User: The target is a GNAT family N-acetyltransferase from Lactobacillaceae.

Target sequence: MQWFDKQFTELTVNELFAILKLRAQVFNGEQQSSYPDPDDSDPLAHHVFATTNGEVVAYARYFIQNDVVTFGRVVVAPQARGIGLGGKIIEHLLSGIKVNFPNFKITIHAQAYVEDFYKKYGFESVGDHFMEAEREHVTMVHEPLNDIYDK

Starting binder: NLKDMAEVIEFDGKEYLALGLFSAGRNYVALGPADEDEKGPVYLFIAEKDETLFEAALRILEEVKKANQ

Modelled complex:
């Protein structure tokens, strides 16, 4: 299994296609979400993904939005679930953010069912739950990674 | 729609690969160098109504060429 962190312009067309097919399979097919995917954030993003046997099996993206770093589109392919790839995605996201955007706060709209998962990585919930893409979400924030003492 | 379609386009002496996607009622196109060893530029855009994949790719390549003149 090999991990990558690529800006949009560093992707091949085949990598981009594989990424977008995986996202569509999970968010539009399994979760029956109707939110736009792909969208205009994709050209601006760093794309974090893992491959095995030439297939993309884990993915997320991060980018600057409104003077903070945000990330999302966190997905593990069905056949690759149950081996801790969700945690590996977050570790690689935070590593990339620390390298590329160390002085920015991180703000995400996390699905409510994974709120406690993100708290383990130093995120804090802000405000009430809300509906986004037909799923319950909560805003979660993390202080800039450059300001982090080992916790 | 353009879902799962693929085209190889020759433009200005270079080969490009265009790949069609369909999401939320829109035909997206991923477009970039056909050579796997060549990095970027890669484009992601929406095809206009009734465009074929070839027509959409050509439109973007011509726009990029004009913008670089």
């Amino acid at each position: 299994m090999q991990w990558f962190d690529k800006q949009f312009t560093e992707l091949t067309v085949n990598e981009l296609f594989a990424i977008l097919k995986l996202r569509a399979q999970v968010f539009n097919g399994e979760q029956q979400s109707s939110y736009p995917d792909p969208d205009d954030s994709d050209p601006l993003a760093h794309h974090v993904f893992a491959t095995t046997n030439g297939e993309v099996v884990a993915y997320a993206r991060y980018f600057i939005q409104n003077d903070v770093v945000t990330f999302g589109r966190v997905v593990v392919a069905p056949q690759a679930r149950g081996i801790g790839l969700g945690g590996k995605i977050i570790e690689h996201l935070l590593s990339g953010i620390k390298v590329n955007f160390p002085n920015f706060k991180i703000t995400i709209h996390a699905q409510a069912y994974v709120e406690d998962f993100y708290k383990k990585y130093g995120f804090e919930s802000v405000g009430d739950h809300f509906m986004e893409a037909e799923r319950e979400h909560v805003t979660m924030v993390h202080e800039p990674l450059n300001d982090i003492y080992d916790k | 729609n353009l879902k799962d379609m693929a085209e190889v386009i020759e433009f200005d002496g270079k080969e490009y690969l265009a790949l069609g996607l369909f999401s939320a009622g829109r035909n997206y196109v991923a477009l970039g160098p056909a050579d796997e060893d060549e990095k970027g530029p890669v484009y992601l855009f929406i095809a206009e109504k009734d465009e074929t994949l070839f027509e959409a790719a050509l439109r973007i390549l011509e726009e990029v060429k004009k913008a670089n003149q």

All structures and effects on binding here are computed from a model's assessment of the interface, not measured.

What do A18V and R26K do? Binder Ala18, in strand 2, has no stable target contact, while Arg26, in strand 3, rests against target Pro36.

Advisor: Predicted affinity is lower, and the variant cannot be placed reliably on the target. Lysine keeps the charge but may cover the proline ring less well than arginine's flat guanidinium group, though A18V could also be responsible. The starting binder remains the parent sequence.

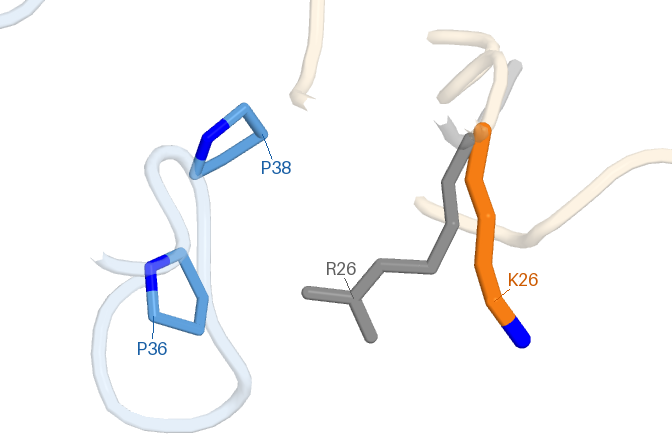
R26K overlaid on the parent's pose near target Pro36 and Pro38, with the old side chain gray, the new one orange and target residues blue. Only one of the repeated predictions is pictured each time, with dashes for its possible hydrogen bonds; a bond that most other predictions lack is treated as absent in the text.

User: What about A67E, at a binder helix position with no lasting target contact?

Advisor: Predicted affinity is essentially unchanged. Glutamate also makes no steady contact, which probably explains why the added charge matters little. The mutation is not kept.

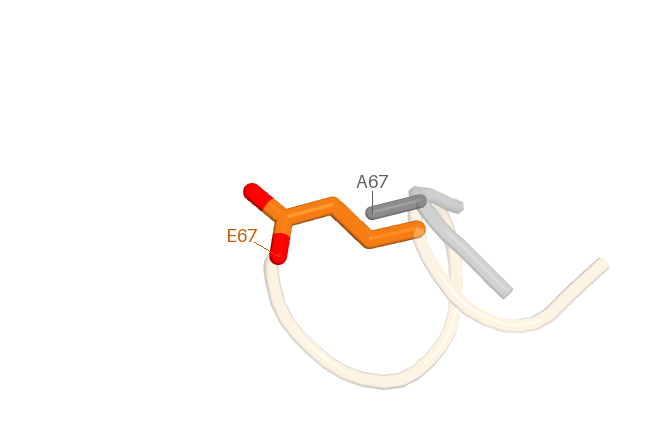
A67E, with no target residue near enough to draw.

User: And L2F with S23Q? Binder Leu2 is a loop residue off the interface; Ser23, in strand 2, hydrogen-bonds to the backbone of target Asp37.

Advisor: Predicted affinity rises, and this variant becomes the parent sequence. Binder Phe2 finds no stable partner, and Gln23 only grazes target Ala24, Asn28 and Asp37. Binder Leu19 gains contact with target Asn14, while binder Tyr28 loses its hydrogen bond to the backbone of target Pro38. These contacts do not clearly explain the gain, and neither mutation can be credited alone.

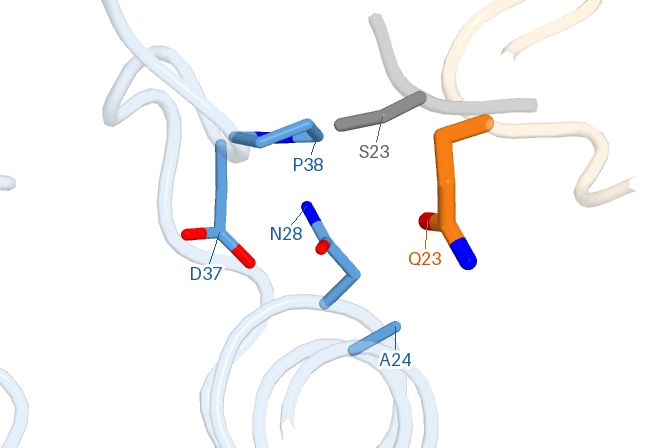
S23Q beside target Ala24, Asn28, Asp37 and Pro38.

User: How do L17D and Q23F fare? In binder strand 2, Leu17 lies against target Val13, and Gln23 makes those glancing contacts.

Advisor: They bring a large predicted loss, with no dependable binding pose, and are dropped. Aspartate would put a charge against a hydrophobic valine, and phenylalanine a nonpolar ring beside polar groups. Either mismatch could contribute.

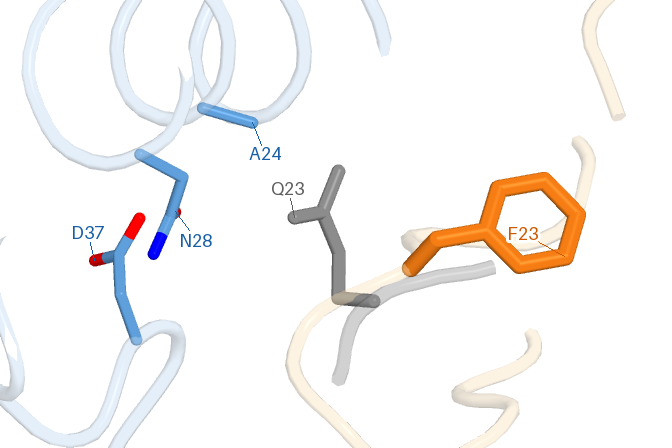
Q23F overlaid on the parent's pose near target Ala24, Asn28 and Asp37.

User: What happens with L17W and L19I? Both strand 2 leucines touch target Val13, and binder Leu19 also meets target Asn14 and Phe17.

Advisor: Predicted affinity falls steeply, and no convincing complex emerges, so the parent sequence stays. Both replacements are hydrophobic, which suggests that shape matters here: tryptophan is much bulkier than leucine, and isoleucine branches closer to the backbone.

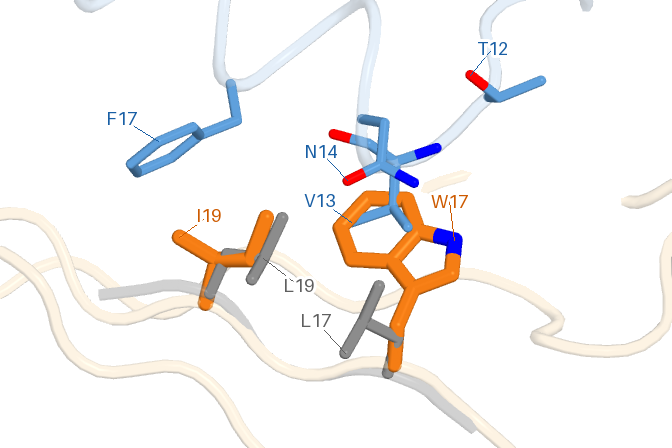
L17W and L19I superimposed on the parent's pose, with target Thr12, Val13, Asn14 and Phe17.

User: And L17P with A30S? Binder Leu17 covers target Val13, and Ala30, in strand 3, touches target Leu16.

Advisor: The variant underperforms badly in silico, lacks a reliable pose and is set aside. Proline removes a backbone hydrogen-bond donor and leucine's reach, possibly disturbing strand 2, while serine brings a hydroxyl to a nonpolar contact. Their effects cannot be separated.

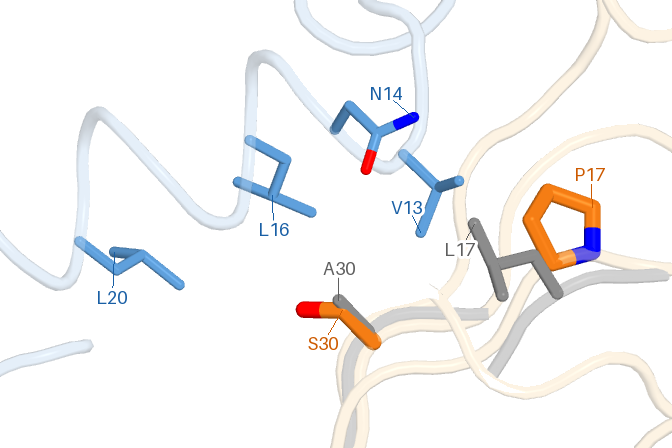
L17P and A30S overlaid on the parent's pose, with target Val13, Asn14, Leu16 and Leu20.

User: What of L21K and Y28F? Binder Leu21, in strand 2, sits against target Phe17 and Leu20; Tyr28, in strand 3, lies on target Pro38.

Advisor: Predicted affinity is far lower, and the binder's placement becomes uncertain. Burying lysine's charge against two hydrophobic residues is a plausible cause, although losing the tyrosine hydroxyl may matter too. Neither mutation carries forward.

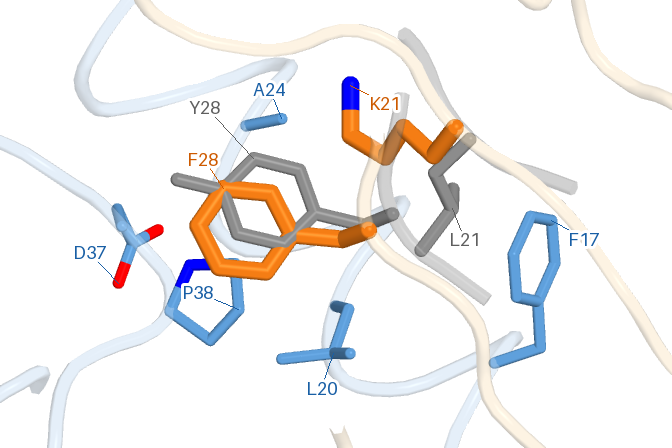
L21K and Y28F with target Phe17, Leu20, Ala24, Asp37 and Pro38.

User: How about L19W and A30W? Binder Leu19 contacts target Val13, Asn14 and Phe17, and binder Ala30 meets target Leu16.

Advisor: The predicted loss is large, with no trustworthy pose, and the parent sequence is retained. Two tryptophans on neighbouring strands may be too bulky to let the sheet lie close to the target helix.

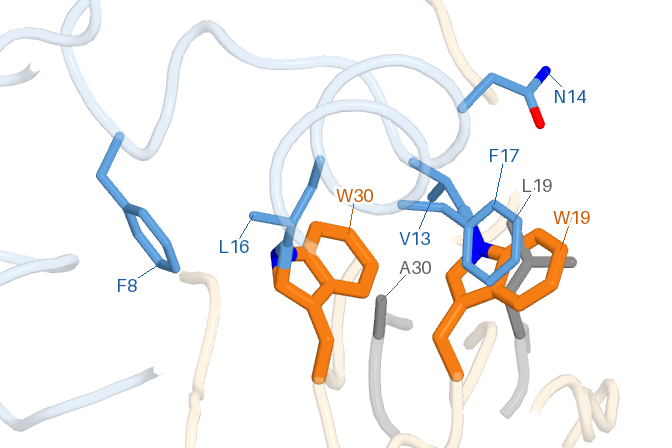
L19W and A30W with target Phe8, Val13, Asn14, Leu16 and Phe17.

User: And L21F with Q23L? Binder Leu21 touches target Phe17 and Leu20, while binder Gln23 brushes target Ala24, Asn28 and Asp37.

Advisor: Predicted affinity falls, and the model settles on no clear arrangement, so both are discarded. A rigid ring may fit less well at binder position 21, and leucine at 23 offers no side-chain hydrogen bonds to its polar neighbours.

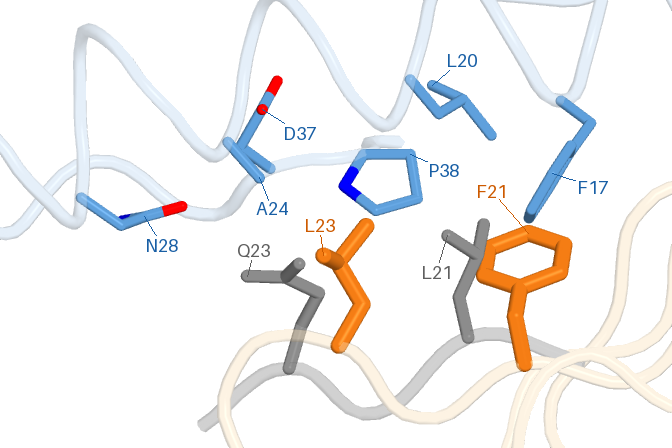
L21F and Q23L with target Phe17, Leu20, Ala24, Asn28, Asp37 and Pro38.

User: What do L19N and Y28K do? Binder Leu19 lies across target Val13, Asn14 and Phe17, and binder Tyr28 against target Pro38.

Advisor: This variant strongly underperforms in silico and has no well-defined pose, leaving the parent sequence in place. Polar asparagine and charged lysine probably give up hydrophobic packing at two separate parts of the interface.

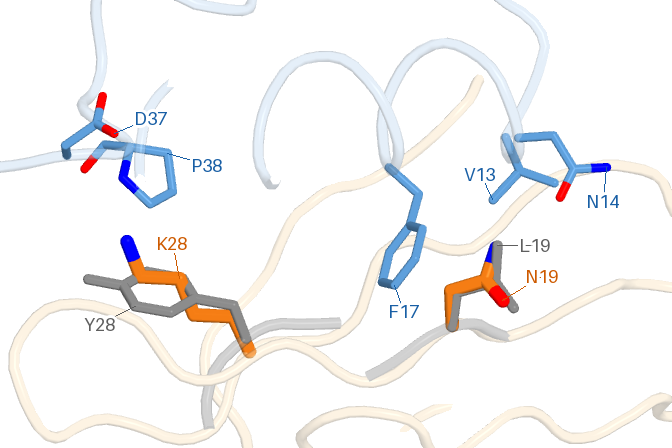
L19N and Y28K superimposed on the parent's pose, with target Val13, Asn14, Phe17, Asp37 and Pro38.

User: What about M5A? Binder Met5, in strand 1, has no stable target contact.

Advisor: Predicted affinity is far higher, making this the new parent sequence. Ala5 has no steady contact either, but binder Gln23 gains a hydrogen bond to the backbone of target Tyr35 and packing against target Pro36. The effect appears indirect: a smaller side chain may let the binder's sheet settle differently against the target.

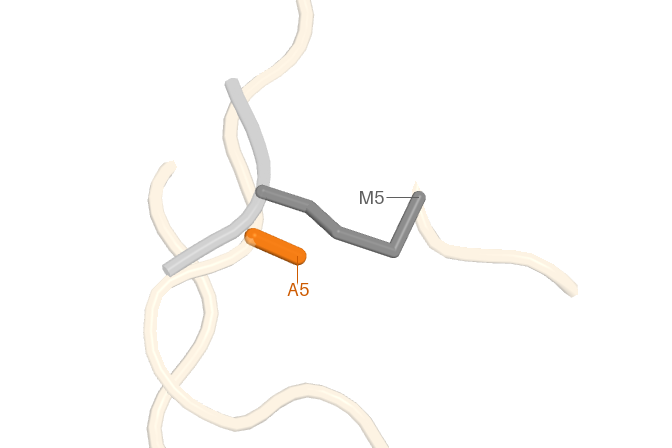
M5A, with no target residue close enough to show.

User: And L19I with R26K? The binder's Leu19 touches target Val13, Asn14 and Phe17, and its Arg26 touches target Pro36.

Advisor: Predicted affinity drops sharply, with no reliable placement, and the pair is rejected. Each mutation has appeared in another losing variant, but never alone. Leucine's shape, arginine's broad tip or both may be needed.

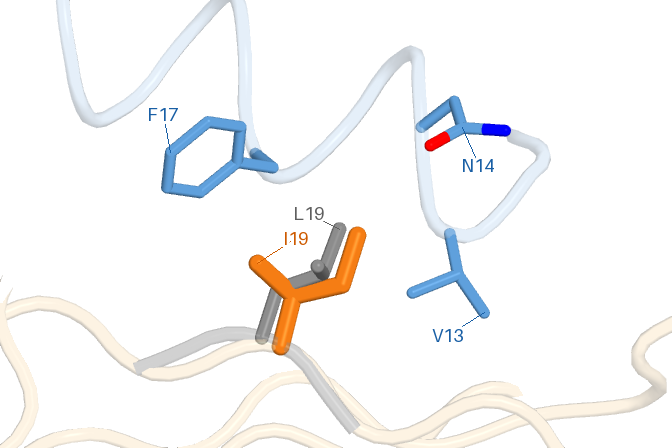
L19I beside target Val13, Asn14 and Phe17.

User: How do A30P and I60K fare? Binder Ala30 contacts target Leu16; Ile60, in the binder's helix, has no lasting target contact.

Advisor: They give a predicted gain, and both join the parent sequence. Binder Pro30 reaches target Leu16 and Phe17, binder Leu21 picks up contacts with target Phe17 and Lys21, and Lys60 stays off the interface. Proline's compact ring may fill a small hydrophobic space, though a contribution from I60K cannot be excluded.

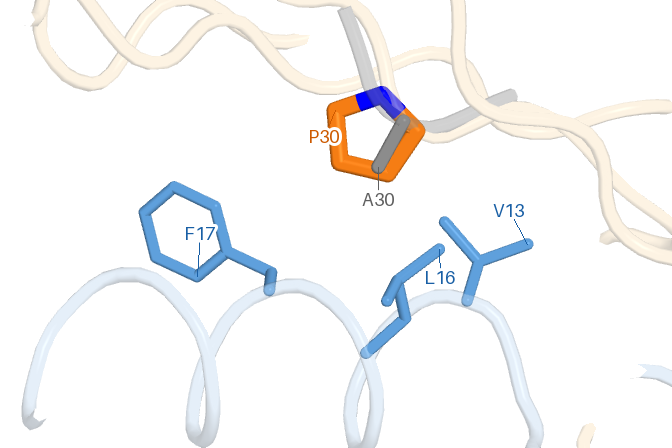
A30P beside target Val13, Leu16 and Phe17.

User: What happens with Q23A? Binder Gln23 now hydrogen-bonds to the backbone of target Tyr35 and Asp37 and lies against Pro36 and Asp37.

Advisor: Predicted affinity is much lower, so glutamine stays. Alanine only skims target Ala24, Asn28 and Asp37, and a new contact between binder Leu44 and target Pro38 does not compensate. This single mutation suggests that glutamine's length and amide anchor the binder to the target loop.

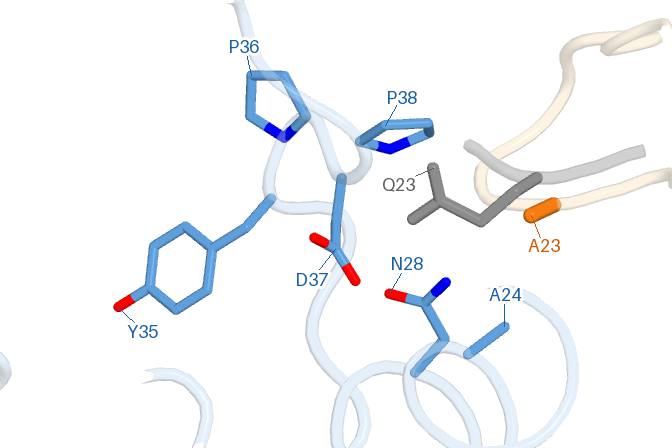
Q23A with target Ala24, Asn28, Tyr35, Pro36, Asp37 and Pro38.

User: And D4Q with P30F? Binder Asp4, in strand 1, forms a salt bridge with target Lys21, and binder Pro30 meets target Leu16 and Phe17.

Advisor: A large predicted loss follows, and neither is kept. Gln4 has no stable contact, while binder Phe30 touches target Leu16, Phe17 and Leu20. Binder Gln23 gains contact with target Ala24, but binder Leu21 and Val42 lose target Lys21 and Thr12, respectively. The missing salt bridge, a shift forced by the larger ring, or both may outweigh the added packing.

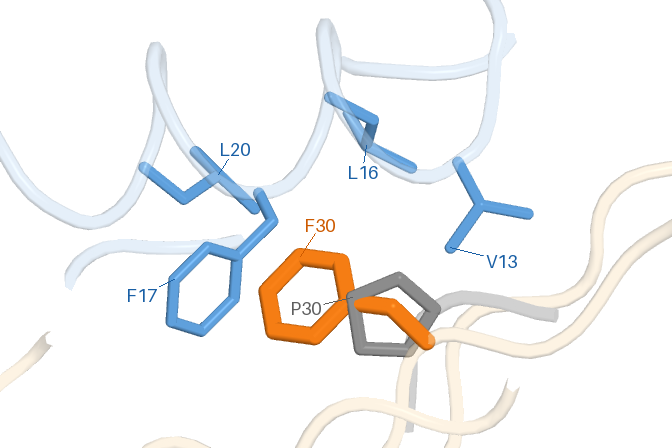
P30F with target Val13, Leu16, Phe17 and Leu20.

User: What of L21V and K39E? Binder Leu21 contacts target Phe17, Leu20 and Lys21; Lys39, in a binder loop, sits near the similarly charged target Lys6.

Advisor: The variant underperforms in silico and is not adopted. Binder Val21 retains target Phe17 and Leu20 but misses Lys21, and Glu39 forms no steady salt bridge. Valine's shorter reach may cost more than relieving the repulsion returns.

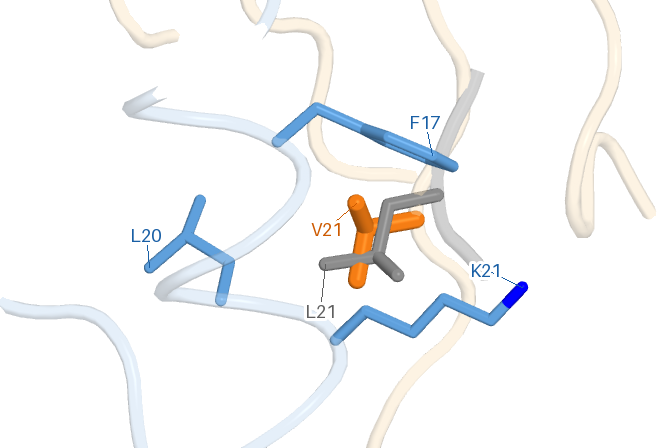
L21V beside target Phe17, Leu20 and Lys21.

User: How about V42I and L44R? Binder Val42, in a loop, touches target Phe8, Thr12 and Val13; Leu44, in strand 4, touches target Leu20.

Advisor: Predicted affinity falls a long way, with no credible pose, so the parent sequence stands. Arginine probably brings charge into a hydrophobic patch, and isoleucine may crowd its neighbours.

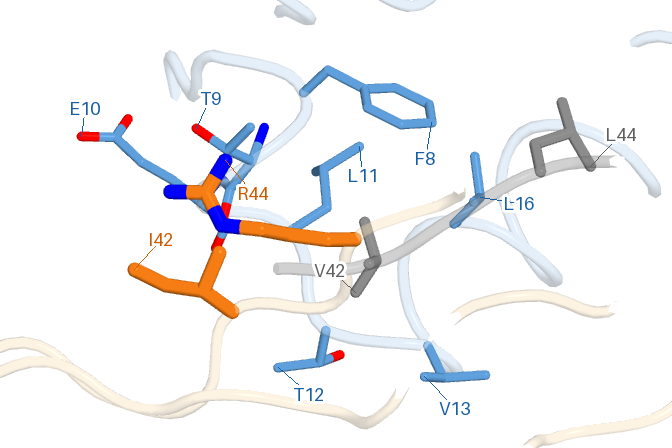
V42I and L44R overlaid on the parent's pose, with target residues including Phe8, Thr12, Val13 and Leu16.

User: Which design is best overall?

Advisor: It carries L2F, M5A, S23Q, A30P and I60K: NFKDAAEVIEFDGKEYLALGLFQAGRNYVPLGPADEDEKGPVYLFIAEKDETLFEAALRKLEEVKKANQ

Its predicted affinity is far higher than the starting binder's, and its interface is modelled with confidence.

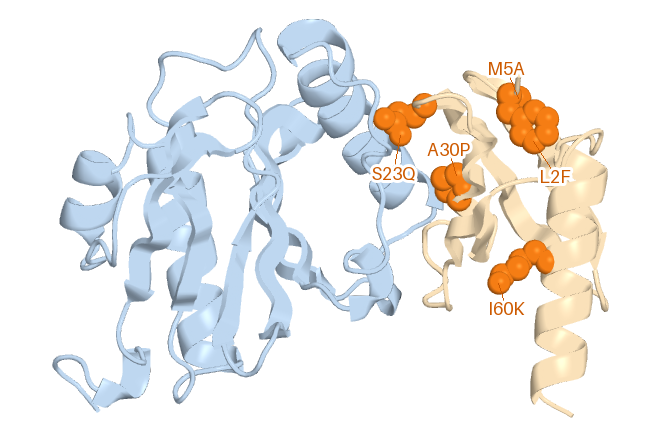
The final complex, with the target pale blue, the binder pale orange and side chains that differ from the start as orange spheres.

User: What does this target want from a binder?

Advisor: The predictions favor a closely fitted hydrophobic face against target Phe8, Val13, Leu16, Phe17 and Leu20. The binder supplies it with leucines at 17, 19, 21 and 44, valine at 42 and a compact proline at 30. At the target loop, they favor binder Gln23 bonding to the backbone of Tyr35 and Asp37, with binder Arg26 and Tyr28 covering target Pro36 and Pro38. Binder Asp4 pairs with target Lys21, and binder Glu36, which no variant tests, hydrogen-bonds to target Asn14. Away from the contacts, alanine is strongly favored over methionine at binder position 5.

The predictions argue against shortening Gln23 to alanine, and against putting charges, polar groups, bulky rings or differently branched side chains on the hydrophobic face. Evidence is most direct for binder positions 5 and 23, since the other preferences rest on paired mutations.